# Shaping an antibody interface on a Pcc1-like subunit

The starting design is an antibody Fv modelled along a helical stretch of its target, the KEOPS complex Pcc1-like subunit from Methanomicrobium sp. All structures and effects on binding described here are computed predictions, not laboratory measurements.

Target sequence: MKITGEISTQHTHPECVAKALDTDNMPYMKTAVRENTVVFTIESEKIRSVVATTDDYLMNLKIAQDMCEIEKDKKTAEKDRKHN

Starting design: VH: DVQLQESGPSLVKPSQTLSLTCSVTGDFFYSGYWSWIRKFPGNRLEYMGYVGLFGSAYYNPSLKSRISITRDTSKNQYYLDLNSVTTEDTATYYCANVIGAYWGQGTLVTVSA VL: DIVLTQSPATLSVTPGNSVSLSCRASQSVRRILHWYQQKSHESPRLLIKYASYLVSGIPSRFRGRGRGTRFRLSINSVETEDFGMYFCQQIRKNPSTFGGGTKLEIK

Here is the predicted structure of the unmutated complex.
């Protein structure tokens, strides 16, 4: 049995999120950026591996999203301070 | 607001299974990642593992053959089972979300004959 | 495992003075490092997330900085309520790990 899956999520800062994701991508895991979307692709022969890898990906995605929102908020505050 | 509360026995005998429950109140249990962390005497913290959105779990390799973390979303609870305990498992056990923003109050579990 | 080394182990300070606590990682955790305060008989309290973001409700005298392998927590004008243990945690790579802690105590 060969299982493929894809999860697409939209982000304000998709390049930052993709860069912050640092998983040991096996041949069954891929991430890519399309416009405002981060695309996760998995390929595996085992259902349990798909479930576990997807859960791990989503946790790391939340961390990456939180971090990237903070990075951009920090840069915006610095820009505002300089213009004032 | 999110609150976490540990419950379970405070005394466990060696070789038994330590079983704890974390009760979560709030709106986002089903969307969260929930962990168990313990603090040994001497202030050393150990991350034990977590259970994810789809019920899969990650376990610290130091515990992998002894630990089980499960959840019941209908009860807003998740669980720790630690098998074959020894006195070295005496610690304060915390439940917490993975990002670390919400912690239970902690429960001291003593392993003693 | 990523080892986090905190220093000093104990830091004695007179209230009103400023201090800086160190956390060093054995490999890069980028900015995915948190700082906690824990007082006796209490749960850890998240102070700083992602190296430098002050958590809502935490006094502005707390400040975090760093990236990669070297991180610092600064407390300007220490108050009596600040004494206790401070821990860093990385969640960049499983298993998540904590530093050994720094005890901040009154001089």
């Amino acid at each position: 049995m060969k299982i493929t899956g894809e999860i697409s999520t939209q982000h304000t800062h998709p390049e930052c999120v993709a860069k912050a994701l640092d998983t040991d991508n096996m041949p069954y895991m891929k991430t890519a950026v399309r416009e405002n979307t981060v695309v996760f692709t998995i390929e595996s022969e085992k259902i349990r591996s798909v479930v576990a890898t997807t859960d791990d990906y989503l946790m790391n995605l939340k961390i990456a999203q939180d971090m990237c929102e903070i990075e951009k908020d920090k840069k915006t505050a610095e820009k505002d301070r300089k213009h004032n | 607001d999110v609150q976490l509360q540990e419950s379970g026995p405070s005394l466990v005998k060696p070789s038994q299974t330590l079983s704890l429950t974390c009760s979560v109140t709030g709106d986002f249990f089903y969307s969260g990642y929930w962990s168990w962390i313990r603090k040994f005497p001497g202030n050393r913290l150990e991350y034990m593992g977590y259970v994810g959105l789809f019920g899969s779990a990650y376990y610290n390799p130091s515990l992998k053959s002894r630990i089980s973390i499960t959840r019941d979303t209908s009860k807003n609870q998740y669980y720790l089972d630690l098998n074959s305990v020894t006195t070295e498992d005496t610690a304060t056990y915390y439940c917490a979300n993975v990002i670390g923003a919400y912690w239970g109050q902690g429960t001291l579990v003593t392993v003693s004959a | 495992d990523i080892v986090l080394t905190q220093s000093p182990a104990t830091l004695s300070v007179t209230p009103g003075n400023s201090v800086s606590l160190s956390c060093r990682a054995s490999q890069s955790v980028r900015r995915i490092l948190h700082w906690y305060q824990q007082k006796s008989h209490e749960s850890p309290r998240l102070l700083i997330k992602y190296a430098s973001y002050l958590v809502s409700g935490i006094p502005s005298r707390f400040r975090g900085r760093g990236r990669g392998t070297r991180f610092r927590l600064s407390i300007n004008s220490v108050e009596t309520e600040d004494f206790g243990m401070y821990f860093c945690q990385q969640i960049r790579k499983n298993p998540s790990t904590f530093g050994g802690g720094t005890k901040l105590e009154i001089k």

Residues are numbered sequentially along each chain, not by an antibody numbering scheme.

The heavy chain gathers around target Asp55, which forms hydrogen bonds with heavy-chain Tyr33 and Ser56 and with the backbone of the CDR-H2 loop. Heavy-chain Tyr33, Tyr50 and Val98 rest against target Met59. Farther along, light-chain Ile32, Tyr50 and Ile91 cover target Ile63, while light-chain Tyr50 and Tyr53 meet target Ile70. Each design below is built from the running best and compared with it.

## CDR-H2 and the light-chain contacts

Heavy-chain Ser56Arg/light-chain Tyr53Arg is expected to make little difference. Heavy-chain Ser56 hydrogen-bonds to target Asp55 through both backbone and side chain, whereas arginine retains only the contact with target Ala52. The backbone bond from heavy-chain Phe54 to Asp55 also goes. Light-chain Arg53 leaves target Ile70 for a hydrogen bond to the backbone of target Asp66 and a salt bridge with target Asp73. Gains and losses may cancel, and neither replacement is kept.

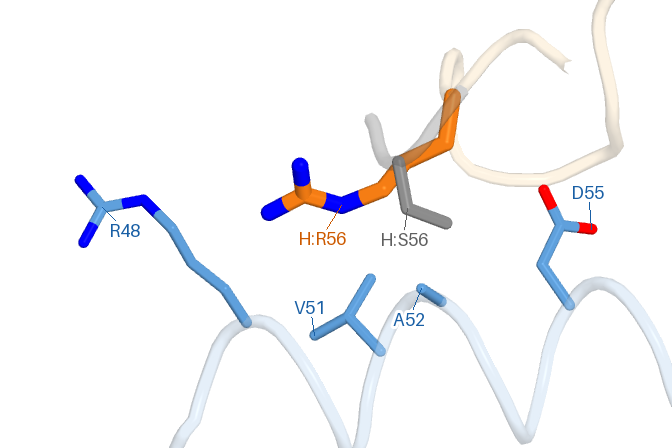
Heavy-chain Ser56Arg, with the old side chain in gray, the new one in orange, and target Arg48, Val51, Ala52 and Asp55 in blue. Only one of the repeated predictions is pictured each time, with dashes for its possible hydrogen bonds; the text follows the consensus of the predictions, so the two can differ.

For heavy-chain Leu53His/Phe54Leu with light-chain Ile91Thr, the predicted effect is roughly neutral. Originally, heavy-chain Leu53 and Phe54 offer their backbones to target Asp55, the Phe54 ring lies against target Thr54, Asp55 and Leu58, and light-chain Ile91 touches target Ile63. The variant cannot be placed reliably on the target, so contacts do not explain the result. The starting design remains the running best.

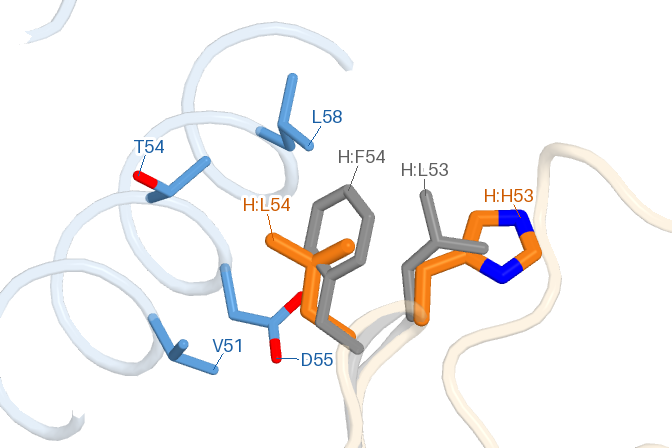
Heavy-chain Leu53His/Phe54Leu beside target Val51, Thr54, Asp55 and Leu58.

Light-chain Tyr53Asp is expected neither to help nor to hurt. Aspartate still touches target Ile70, despite being much smaller than tyrosine and charged. This suggests that the position has no particular need for an aromatic ring. The replacement is not carried forward.

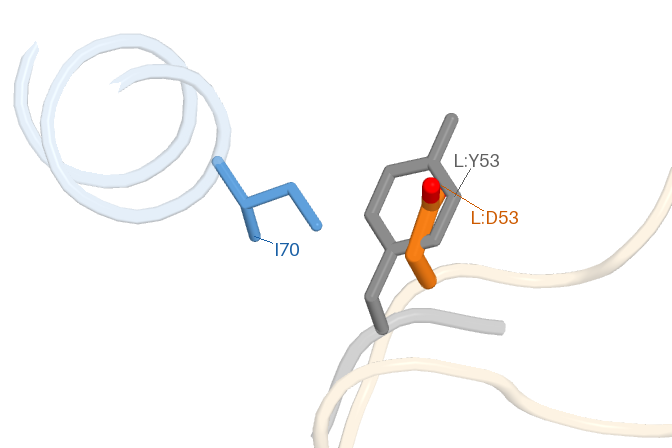
Light-chain Tyr53Asp beside target Ile70.

Light-chain Asn94Ile also leaves predicted binding about where it was. Both side chains merely graze target Asp56, so the added hydrophobic surface probably has little to bury against. Elsewhere, heavy-chain Tyr50 loses its hydrogen bond to that aspartate, and heavy-chain Tyr33 and Ser56 lose packing against target Asp55 and Ala52, respectively, at no evident net cost. Asparagine stays.

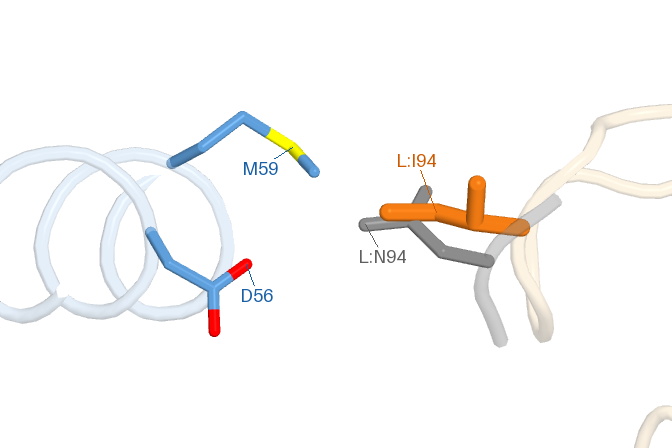
Light-chain Asn94Ile near target Asp56 and Met59.

## The heavy-chain loops around target Met59

Heavy-chain Tyr33Arg/light-chain Arg92Gln is expected to hurt and is set aside. It removes a tyrosine that hydrogen-bonds to target Asp55 and lies against Asp55, Leu58 and Met59, along with an arginine that touches target Asp22. Losing the ring from a partly hydrophobic surface is a plausible cause, but the new contacts are too uncertain to describe, and either replacement could be responsible.

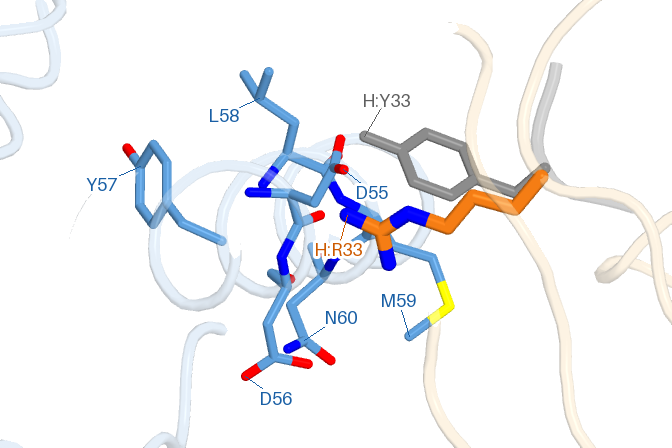
Heavy-chain Tyr33Arg, laid onto the earlier design's pose, with target Asp55, Asp56, Leu58 and Met59.

Heavy-chain Tyr33Arg/Ser56Arg with light-chain Ile91Met is likewise expected to hurt. The replaced heavy-chain residues both hydrogen-bond to target Asp55, and the light-chain isoleucine covers target Ile63. Again, no dependable bound arrangement emerges. Tyr33Arg is common to this design and the previous one, which makes it a suspect without isolating its effect. The running best is unchanged.

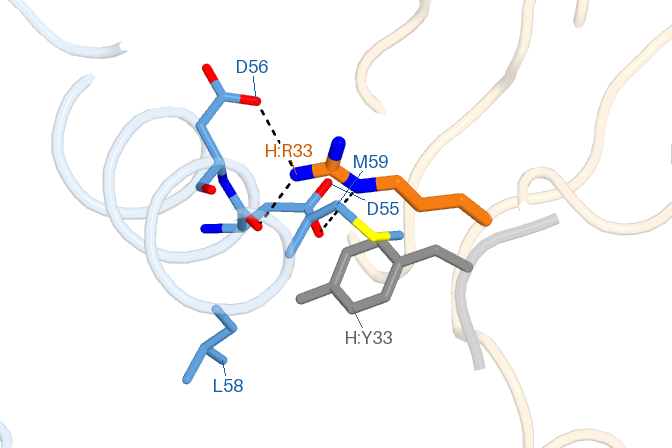
Heavy-chain Tyr33Arg among target Asp55, Asp56, Leu58 and Met59.

Heavy-chain Leu53Ile/Ile99Phe is expected to help, and this design becomes the running best. Heavy-chain position 53 keeps its backbone hydrogen bond to target Asp55. In CDR-H3, Ile99 only skims target Lys62 and Asp66, whereas Phe99 settles against target Met59, Lys62 and Ile63. A broad nonpolar ring suits methionine, isoleucine and the hydrocarbon stem of lysine. That packing is the likelier source of the gain, although the two replacements arrive together.

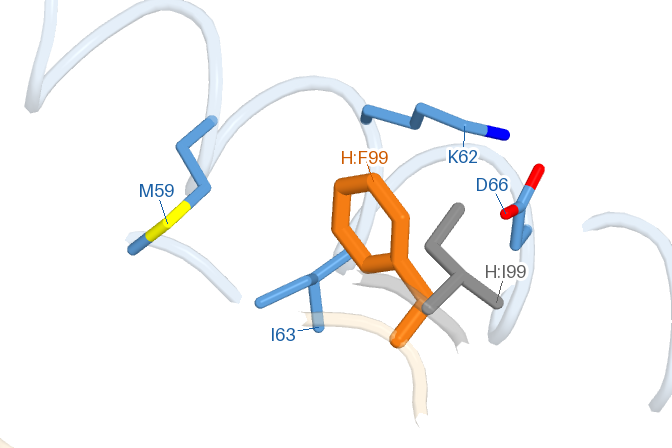
Heavy-chain Ile99Phe with target Met59, Lys62, Ile63 and Asp66.

On this background, heavy-chain Tyr33Arg/Tyr50Trp/Ser56Met is expected to hurt. Heavy-chain Arg33 still touches target Met59 and exchanges tyrosine's hydrogen bonds to the target backbone for salt bridges with target Asp55 and Asp56. Heavy-chain Trp50, however, makes no lasting contact, where tyrosine engaged Asp56 and Met59. Heavy-chain Met56 lies against target Arg48, Val51 and Ala52 but gives up serine's bonds to Asp55.

Nearby, heavy-chain Phe54 gains contact with target Val51 while losing Leu58 and its backbone bond to Asp55. The new salt bridges apparently cannot make up for the disturbed fit, and the design is dropped.

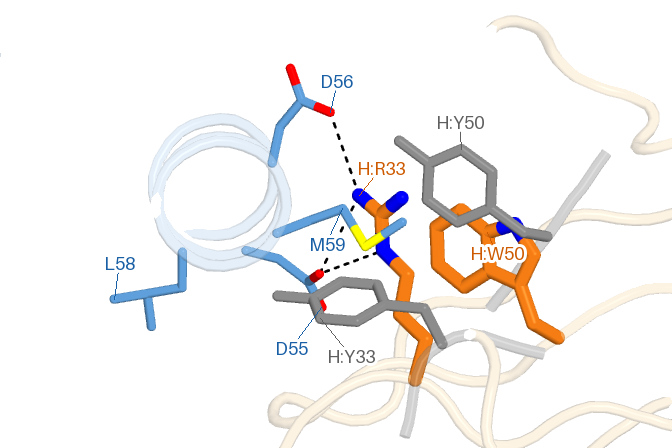
Heavy-chain Tyr33Arg/Tyr50Trp with target Asp55, Asp56, Leu58 and Met59.

The single replacement heavy-chain Phe99Asp is expected to hurt. Aspartate forms a salt bridge with target Lys62 but also sits near the like charge of target Asp66. The ring's packing disappears, and heavy-chain Val98 loses target Met59. This patch seems to reward nonpolar coverage more than charge pairing, and phenylalanine is retained.

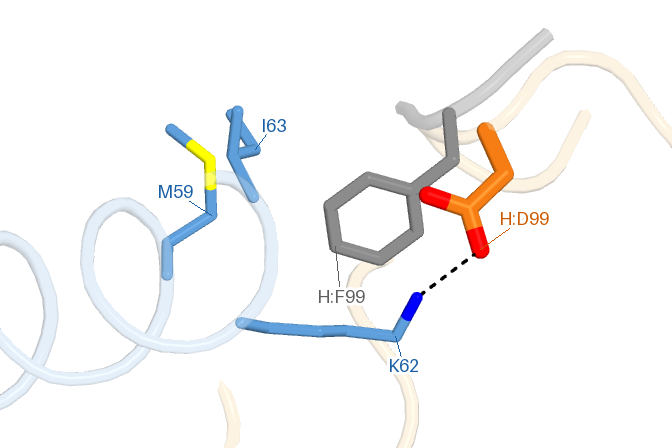
Heavy-chain Phe99Asp beside target Met59, Lys62 and Ile63.

## The surroundings of target Asp55

Heavy-chain Gly52Ser is expected to hurt. Glycine makes only marginal contact with target Asp55, and serine adds a hydrogen bond to it. At the same time, heavy-chain Tyr33 loses its packing against Asp55 and its bonds to the target backbone at Asp55 and Met59. Even a small side chain may crowd this spot, showing why a new bond must be weighed against its effects on neighbours. Glycine stays.

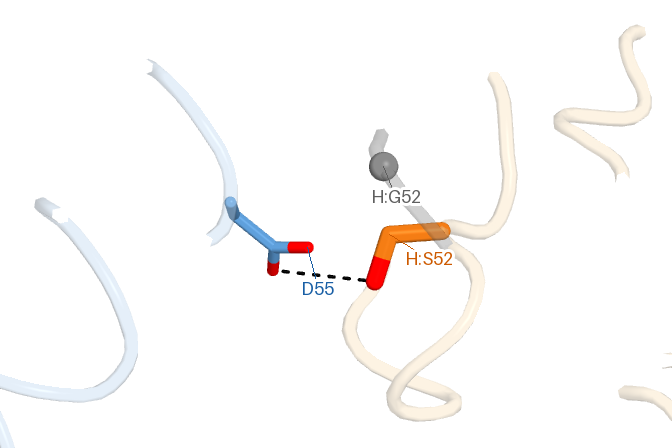
Heavy-chain Gly52Ser next to target Asp55.

Together, heavy-chain Gly52Glu/Phe99Leu and light-chain Tyr53Val are expected to hurt severely, and none is kept. With no trustworthy placement for the variant, only the old contacts offer clues. Glutamate would bring bulk and negative charge close to target Asp55, while leucine would replace the ring covering target Met59, Lys62 and Ile63. The light-chain position, facing target Ile70, has already tolerated aspartate and seems a less likely cause.

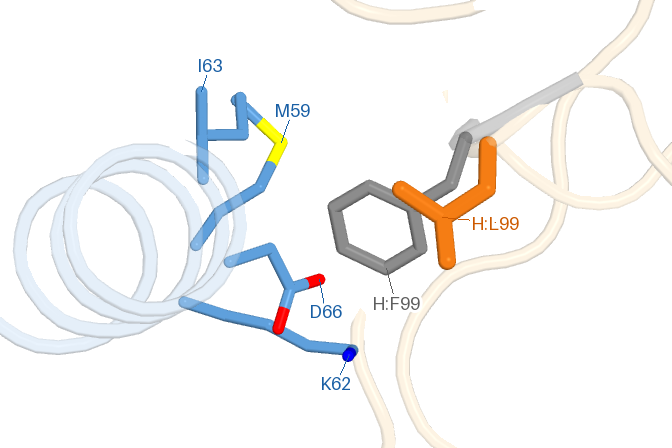
Heavy-chain Phe99Leu, laid onto the earlier design's pose, with target Met59, Lys62, Ile63 and Asp66.

Heavy-chain Tyr33Phe is expected to help and joins the running best. Removing the hydroxyl ends this residue's hydrogen bonds to the target backbone, but the ring stays against target Asp55 and Met59 and now reaches Leu58. Heavy-chain Ile53 also gains contact with Leu58, while light-chain Tyr50 loses target Ile63. The value of heavy-chain position 33 therefore appears to lie in aromatic packing, consistent with the poorer predictions for all the designs carrying arginine there.

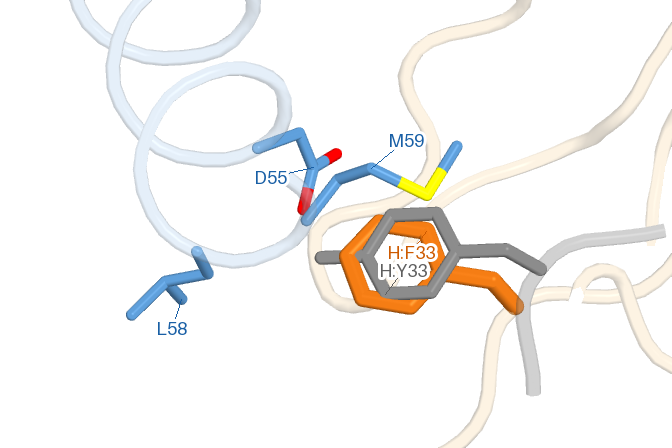
Heavy-chain Tyr33Phe with target Asp55, Leu58 and Met59.

Heavy-chain Phe54Leu is expected to hurt greatly. Phenylalanine lies against target Thr54, Asp55 and Leu58, with its backbone bonded to Asp55. In the variant the antibody shifts, and leucine meets target Glu71, far along the helix. Light-chain Arg30 and Arg31 lose their salt bridges to target Asp24 and Glu71, respectively. The penalty may reflect this rearrangement more than the local change, and the running best stands.

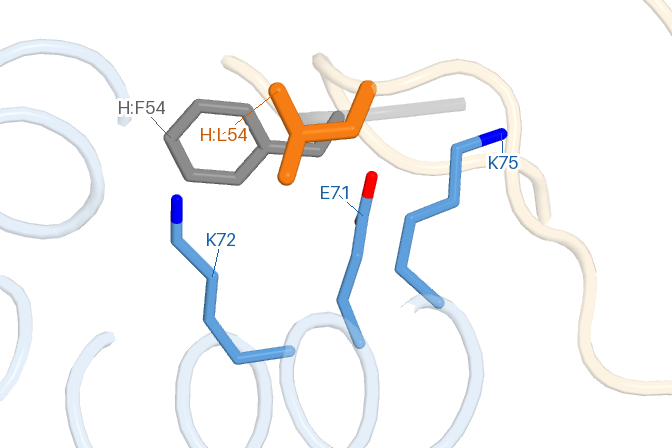
Heavy-chain Phe54Leu, with the old binder laid onto the new pose, near target Glu71, Lys72 and Lys75.

Heavy-chain Phe29Ile/Phe54Leu with light-chain Arg31Lys is expected to help, and all three replacements are carried forward. Here heavy-chain Leu54 stays against target Thr54 and Asp55 and keeps the backbone bond, losing only Leu58. Heavy-chain position 29 has no persistent target contact before or after. Light-chain Lys31 loses arginine's salt bridge to target Glu71 and remains near the like charge of target Lys74.

These contacts do not explain the gain. An indirect effect on loop shape is possible, and the contrast with the previous design suggests that the effect of Phe54Leu depends on the replacements accompanying it.

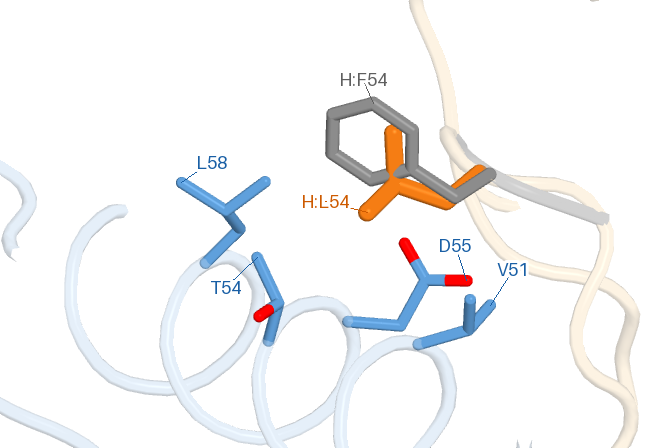
Heavy-chain Phe54Leu beside target Val51, Thr54, Asp55 and Leu58.

Heavy-chain Phe33Val/Gly52Val/Ile53His is expected to hurt by a wide margin and is discarded. Its position on the target is unresolved. Judging from the old contacts, heavy-chain Val33 would offer less surface to target Leu58 and Met59, while Val52 could crowd target Asp55. Histidine also alters a residue whose backbone bonds to that aspartate. The individual contributions cannot be separated.

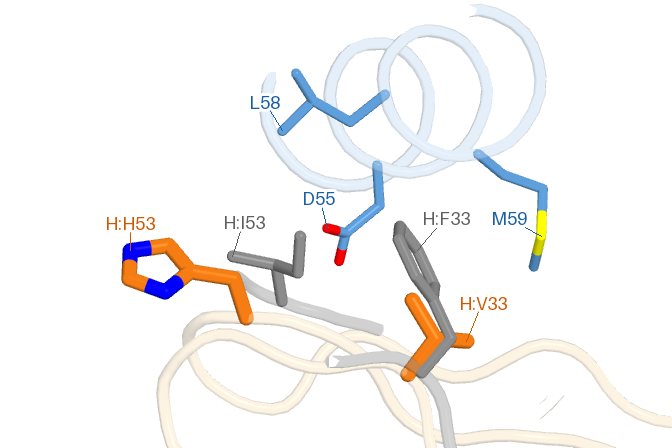
Heavy-chain Phe33Val/Ile53His, laid onto the earlier design's pose, with target Asp55, Leu58 and Met59.

## The whole interface

The best design overall combines heavy-chain Phe29Ile/Tyr33Phe/Leu53Ile/Phe54Leu/Ile99Phe with light-chain Arg31Lys. It is predicted to be far better than the start, with moderate confidence in the modelled interface.

Final design: VH: DVQLQESGPSLVKPSQTLSLTCSVTGDFIYSGFWSWIRKFPGNRLEYMGYVGILGSAYYNPSLKSRISITRDTSKNQYYLDLNSVTTEDTATYYCANVFGAYWGQGTLVTVSA VL: DIVLTQSPATLSVTPGNSVSLSCRASQSVRKILHWYQQKSHESPRLLIKYASYLVSGIPSRFRGRGRGTRFRLSINSVETEDFGMYFCQQIRKNPSTFGGGTKLEIK

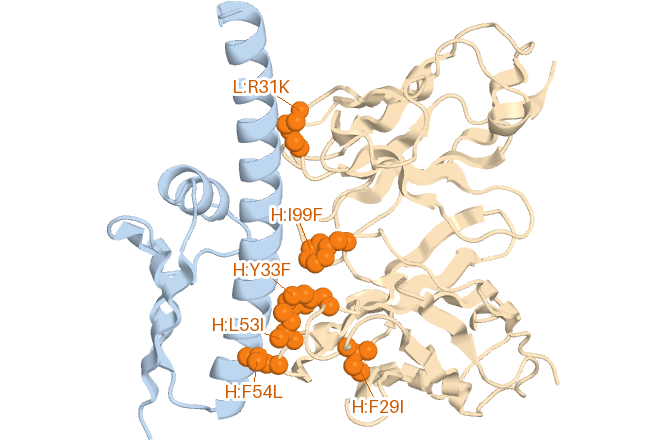
The final complex, with the target in pale blue, the binder in pale orange and side chains that differ from the start as orange spheres.

The predictions favor a binder that covers the hydrophobic strip of target Leu58, Met59 and Ile63 with nonpolar rings at heavy-chain positions 33 and 99, supported by heavy-chain Tyr50 and Val98. Light-chain Ile32 and Tyr50 extend that coverage toward target Met67 and Ile70, and the tyrosine also hydrogen-bonds to target Asp66.

At target Asp55, they favor a close-fitting CDR-H2 loop: glycine at heavy-chain position 52, backbone hydrogen bonds from positions 53 to 56, and a serine hydroxyl at 56, although that serine is never tested alone. Isoleucine suits heavy-chain position 53, while leucine at 54 is favored only in combination. Light-chain positions 53 and 94 appear more permissive.

The predictions argue against adding a side chain at heavy-chain position 52, and against trading the rings at heavy-chain positions 33 and 99 for charged residues, even where the target offers a salt bridge.